Interviewer: The target is a DUF1805 domain-containing protein from unclassified Elusimicrobiota: MNTIDIKIGNKNEVGYEIKMQNAVLVLVKTEKGFVMCGYLDIKTAEKLGDAACIVRGVKSVDDLLNAKIVEMTKKAEKLGIKLGVTGREALEKLS

The starting design is a 63-residue minibinder: PLSRDQALEKFKADLARDSQAEIARLGVTDPKEKNAIYIKWFGKHAPSFVADFGRAEEAEANS

Modelled complex:
Amino acid sequence: MNTIDIKIGNKNEVGYEIKMQNAVLVLVKTEKGFVMCGYLDIKTAEKLGDAACIVRGVKSVDDLLNAKIVEMTKKAEKLGIKLGVTGREALEKLS
Amino acid sequence: PLSRDQALEKFKADLARDSQAEIARLGVTDPKEKNAIYIKWFGKHAPSFVADFGRAEEAEANS
Repeated sequence: MNTIDIKIGNKNEVGYEIKMQNAVLVLVKTEKGFVMCGYLDIKTAEKLGDAACIVRGVKSVDDLLNAKIVEMTKKAEKLGIKLGVTGREALEKLS
Repeated sequence: PLSRDQALEKFKADLARDSQAEIARLGVTDPKEKNAIYIKWFGKHAPSFVADFGRAEEAEANS
């Protein structure tokens, strides 16, 4: 597991890069929700009531911060997150 | 409550159990199809992992 300290707005947050068997789990979790790589099942996150956003084609936390949100749950949308914003911009609303 | 390491080990175990059971049940032999089943179960277990991992993070920050 690789941990990366990041700054989101004025808050210090932690991102994770976790090598799995056939995938890398890239995740940043904050107080209100999380942004994750495109392997996340959005229907399951919706059912659990998560404020969650998906980026695709990312293998690092830096990639996640610069990639565009392509899917999100209703709770993420209600926090003011729009499709096509960056992972960093989404995390500013999730912090 | 699980630690961060315990949450990760649970996620790995759940992913392996469910993906391997489905591969065996369906008789899949093609590596691409095996990987697709693995990725499906990865996605299905990830939200529960994030919940467990986040609770562990919070507990460690407050200790």

Where do they meet?

Designer: Two binder helices lie against target strands bearing Y16, I18, M20, L25, L27, F34 and M36. Helix 2 also reaches the target's loops around N22 and D41, and a helix bearing T44 and A45. All structures and outcomes here are computed predictions, not measurements.

Interviewer: Would you expect the mutant with N35S and G43I to bind less well than the start?

Designer: Yes, far weaker binding is predicted. On binder helix 2, N35 hydrogen-bonds to target N22, and G43 makes a backbone hydrogen bond with target D41. The mutant has no reliable placement. Isoleucine may obstruct that close backbone approach, though either replacement could be responsible.

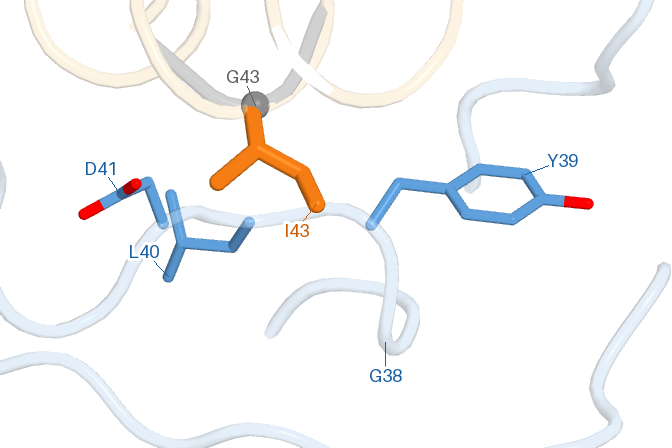
G43I laid onto the earlier pose near target Y39 and D41, with the old residue gray, the new orange and target residues blue. Only one of the repeated predictions is pictured each time, with dashes for its possible hydrogen bonds; only those that persist from model to model count as bonds in the text.

Interviewer: Give me a call on K44D: keep, cut, or indifferent?

Designer: Cut; predicted binding worsens. Binder K44, on helix 2, forms a salt bridge with target D41. Aspartate would put like charges together, which may explain why the mutant's pose is uncertain.

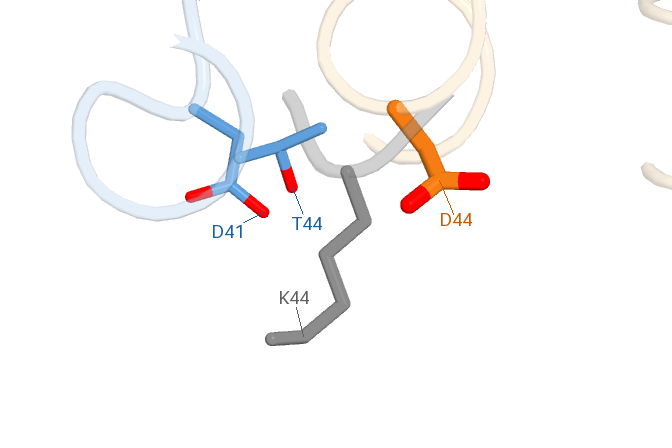
K44D beside target D41 and T44.

Interviewer: How does F42M alter recognition of the target?

Designer: Predicted recognition improves, making this the working design. On helix 2, methionine retains phenylalanine's contacts with target M20, A23, L25 and Y39, but not M36. Binder Y38 also loses target N22, and binder F49 loses target L25. Perhaps a flexible chain fits this hydrophobic patch better than a rigid ring.

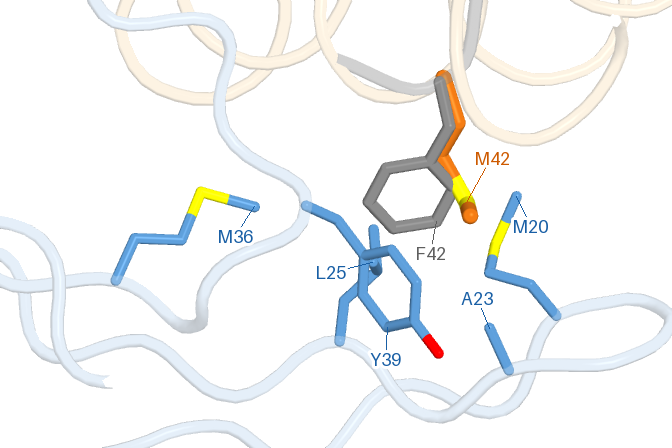
F42M among target M20, A23, L25, M36 and Y39.

Interviewer: I'm thinking about Y38F. Worth it?

Designer: Probably not; binding is predicted to fall. Binder Y38 rests against target Q21 and hydrogen-bonds to its backbone. Phenylalanine lacks the hydroxyl and only grazes Q21, while binder M42 loses target A23. The hydroxyl may steady helix 2 against this loop.

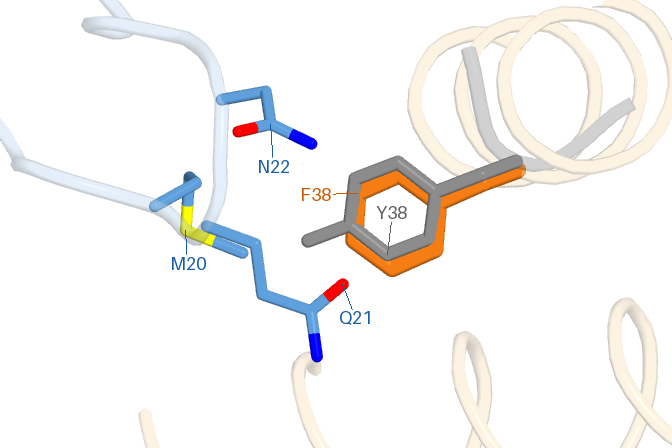
Y38F near target M20, Q21 and N22.

Interviewer: Is weaker binding expected from L15I with I39M?

Designer: No, better binding is predicted, and both carry forward. Binder position 15, on helix 1, only brushes target M20 either way. On helix 2, M39 keeps the contact with target Y39 and reaches target A23, which binder M42 gives up. Neither replacement can take the credit alone.

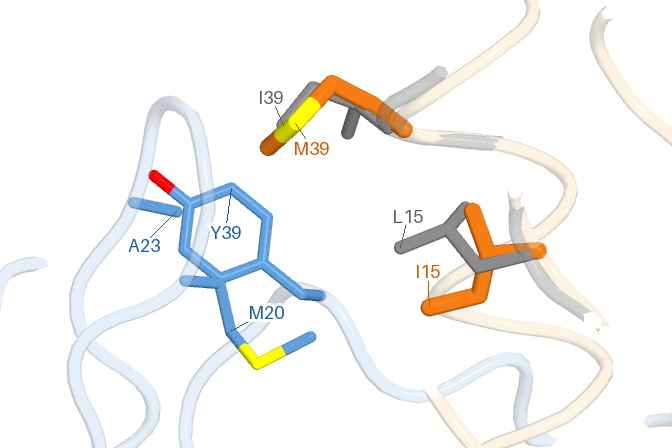
I39M and L15I with target M20, A23 and Y39.

Interviewer: Keep or cut N35Q with G43W?

Designer: Cut; modelled binding worsens. Binder Q35 touches target N22 without the former hydrogen bond. W43 keeps the backbone bond and adds target L25, C37, G38 and Y39. However, binder M39 and M42 lose target Y39, and K44 stops packing against target D41, so the large ring may displace its neighbours.

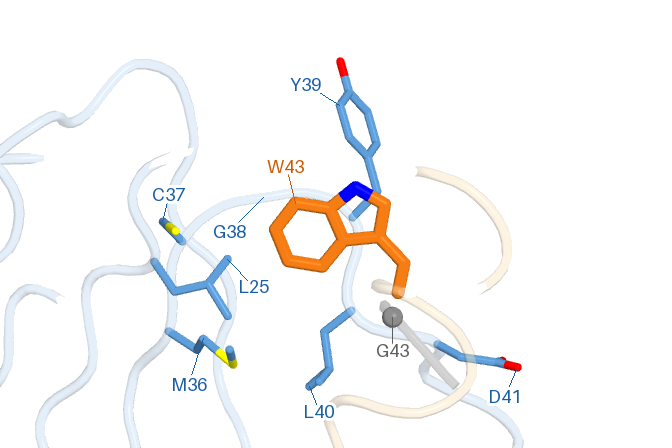
G43W with target L25, C37, G38, Y39 and D41.

Interviewer: What does P47V do to recognition?

Designer: It is predicted to worsen greatly. Binder P47, in helix 2, nestles against target L40, T44 and A45. Valine exchanges L40 for target L48. Proline's compact ring, or the shape it gives the helix, probably suits this spot.

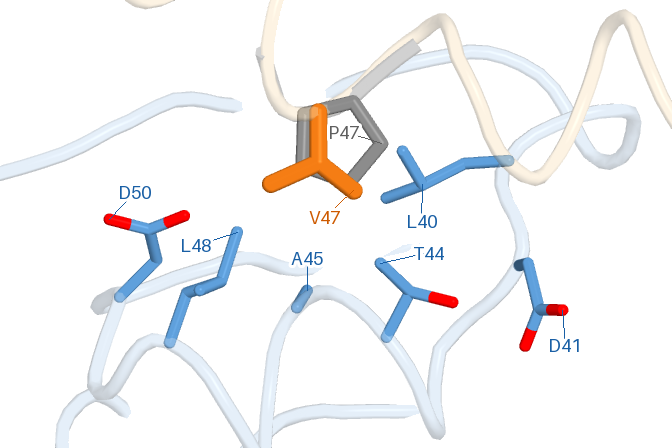
P47V with target L40, T44, A45 and L48.

Interviewer: Is P47V worth it alongside V50I?

Designer: Probably not; a large fall in binding is predicted. Binder V47 makes the same exchange, while I50 meets target L27, K29 and F34 just as valine does. The larger side chain offers no apparent rescue.

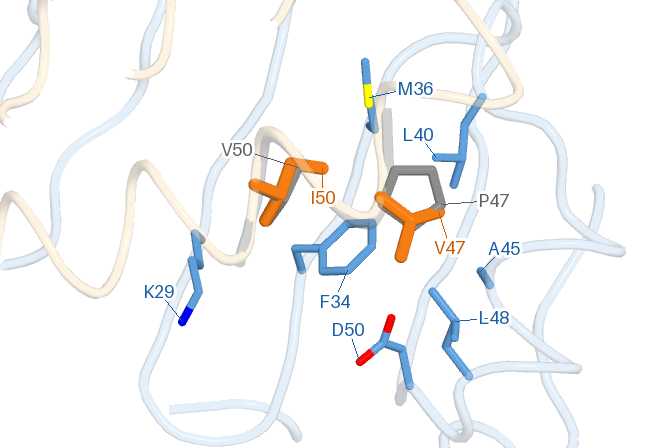
P47V and V50I with target K29, F34, L40, A45 and L48.

Interviewer: Is F49V with V50M predicted to bind less well than the working design?

Designer: No, comparable binding is expected, and neither is adopted. On helix 2, position 49 loses target I18, and position 50 keeps target L27 and F34 but loses K29. Helix 1 may compensate: R4 gains packing and a hydrogen bond with target Y16, and L8 reaches target M1.

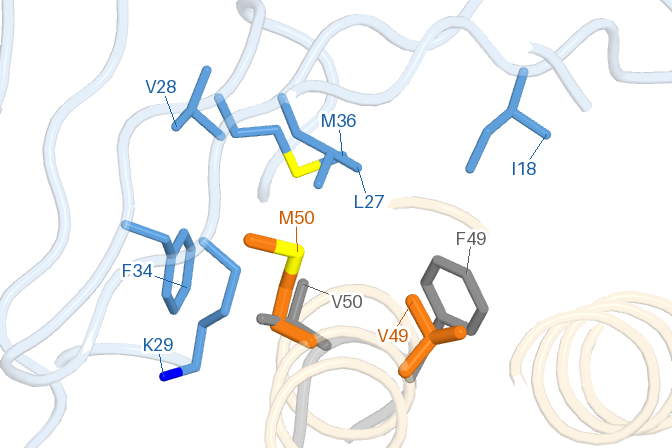
F49V and V50M with target I18, L27, K29 and F34.

Interviewer: Your call on K12Q with K44T?

Designer: Cut; predicted binding drops sharply. On helix 1, K12 lies against target M20, which glutamine hardly reaches. Threonine at binder position 44 loses the salt bridge to target D41. As with K44D, the positive charge seems valuable, though K12Q may contribute.

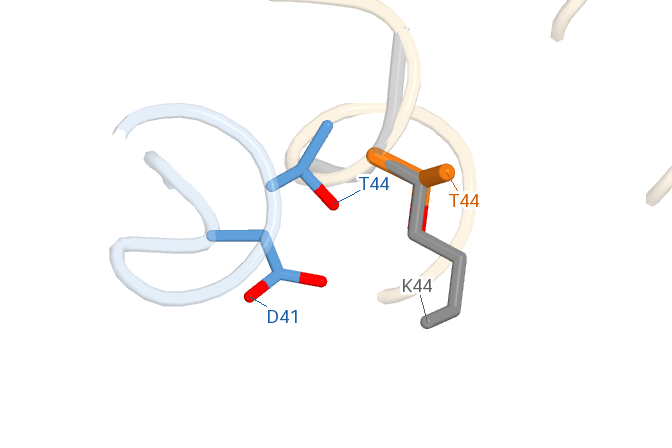
K44T beside target D41 and T44.

Interviewer: How do L8I and F53H affect recognition?

Designer: It becomes far worse in the prediction. On helix 1, position 8 shifts from target I18 to M1. On helix 2, position 53 keeps target Y16 but loses M1, and V50 loses target L27. Altered branching and a more polar ring could each disturb this hydrophobic packing.

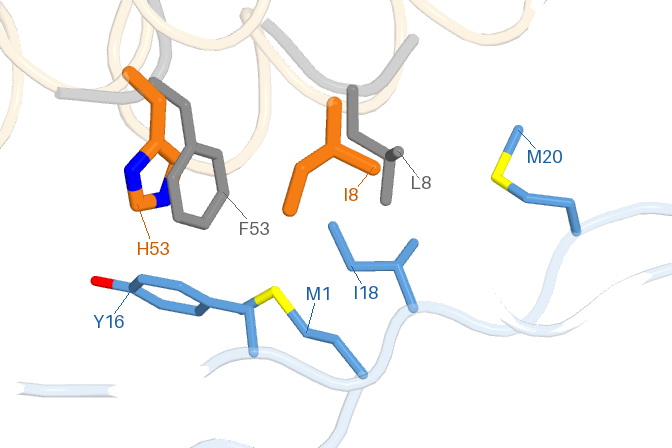
L8I and F53H with target M1, Y16 and I18.

Interviewer: Would F11R with K44R be worthwhile?

Designer: Probably not; binding is predicted to fall steeply, with no dependable pose. Binder F11, on helix 1, covers target M20 and L25, an unfavorable place to bury a charge. K44R preserves the charge facing target D41, so F11R is the likelier cause, though it isn't isolated.

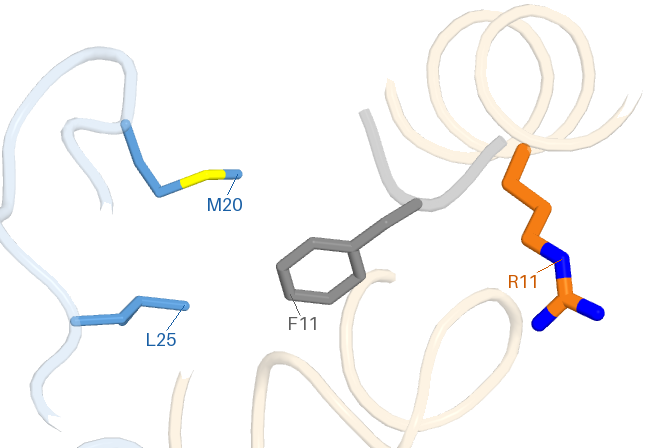
F11R laid onto the earlier pose beside target M20 and L25.

Interviewer: Would you expect M39I with F53L to weaken binding?

Designer: No, much better binding is predicted, and this becomes the working design. Binder position 39 returns to isoleucine, keeping target Y39 and losing A23. Binder L53 keeps target Y16 and loses M1. Those contacts don't explain the gain or show which replacement supplies it.

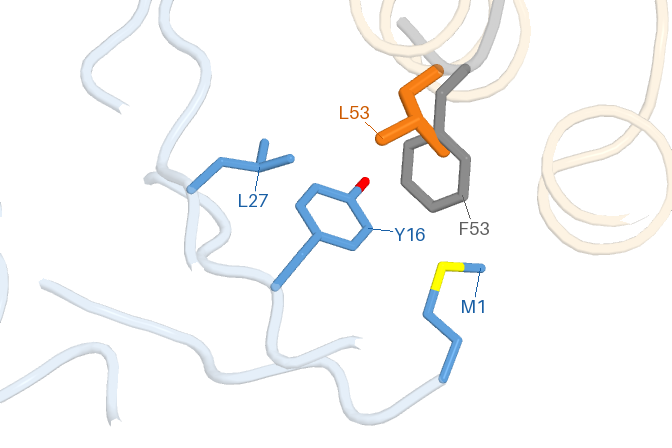
F53L with target M1, Y16 and L27.

Interviewer: Y38L with V50I: keep, cut, or indifferent?

Designer: Indifferent; computed binding is flat, so the working design stands. Binder Y38 now touches target Q21 without its hydrogen bond, perhaps making it easier to replace with a leucine that only skims target N22. Binder I50 retains target L27, K29 and F34.

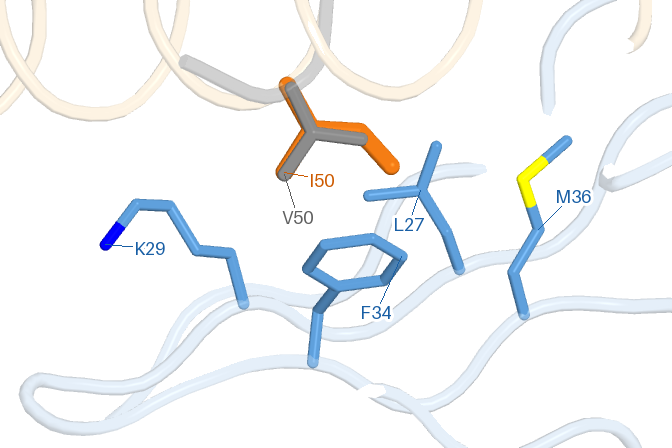
V50I among target L27, K29, F34 and M36.

Interviewer: How does recognition respond to R4V with G43Y?

Designer: Predicted recognition is far worse. Binder position 4 moves from target Y16 to M1, and L8 from target I18 to M1. Y43 keeps the backbone bond and adds target L25, G38, Y39 and L40, but binder I39 and M42 lose target Y39. That resembles G43W and suggests crowding, although R4V may share the blame.

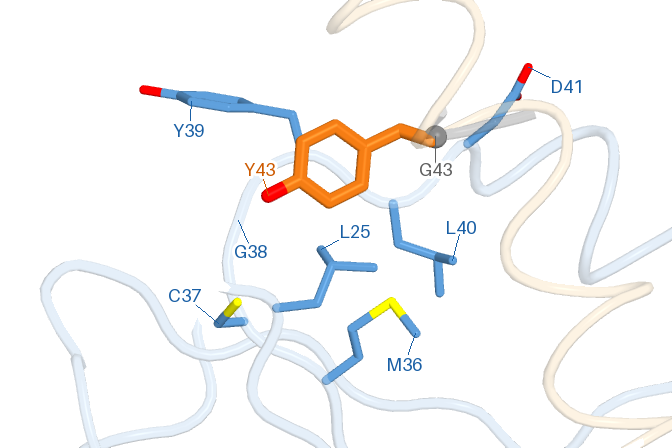
G43Y with target L25, G38, Y39, L40 and D41.

Interviewer: Is Y38R with E57P worth making?

Designer: Not for binding; little change is expected, and neither is kept. Binder position 38 loses target Q21, and position 57, late in helix 2, loses its hydrogen bond to target Y16. New contacts from binder R4 to target M1 and binder L53 to target L27 may offset that.

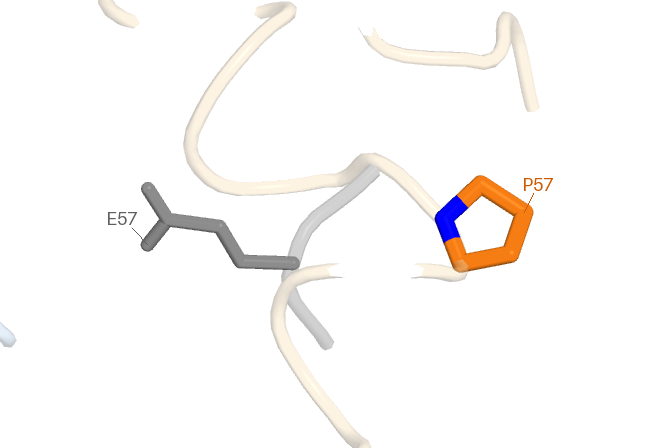
E57P with the old binder laid onto the new pose and no target residue near enough to draw.

Interviewer: Is weaker binding predicted for R4K with W41Y?

Designer: No, similar binding is expected, so the working design stays. Binder K4 lies against target Y16 as arginine does, and neither ring at binder position 41 consistently reaches the target. Binder L53 gains target L27 without evident benefit.

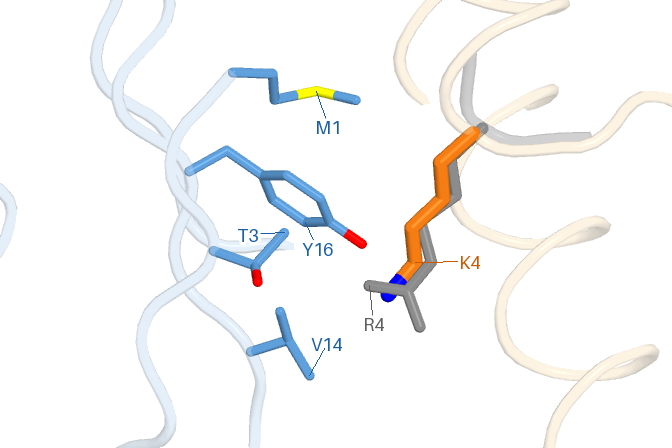
R4K near target M1, T3, V14 and Y16.

Interviewer: Which design comes out best overall?

Designer: The one carrying L15I, F42M and F53L, predicted to bind far better than the start, with a confidently modelled interface: PLSRDQALEKFKADIARDSQAEIARLGVTDPKEKNAIYIKWMGKHAPSFVADLGRAEEAEANS

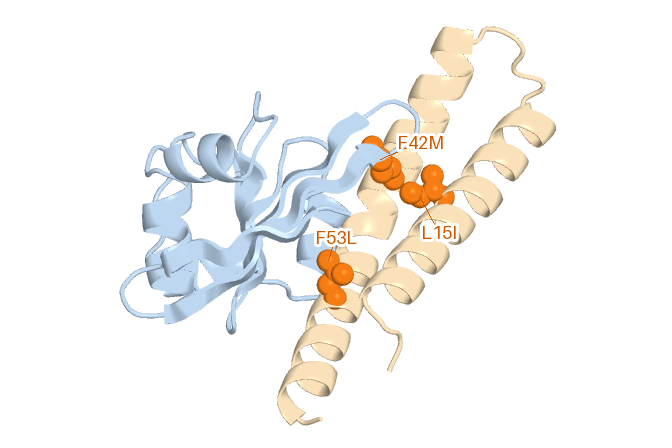
The final complex, with the target pale blue, the binder pale orange and side chains that differ from the start as orange spheres.

Interviewer: So what does this target want from a binder?

Designer: The predictions favor hydrophobic side chains over the target's strands, supplied by binder L8, F11, M42, V50 and L53, with I39 against target Y39. Single replacements give the clearest support to flexible methionine at binder position 42, lysine at 44 facing target D41, and proline at 47. Paired replacements suggest keeping glycine at 43 and asparagine at 35.

Binder positions 41, 49 and 57 appear more tolerant, while the value of Y38 seems to depend on its hydrogen bond. The predictions disfavor aspartate at 44 and valine at 47, and, less certainly, bulk at 43, charge at 11 and a polar ring at 53.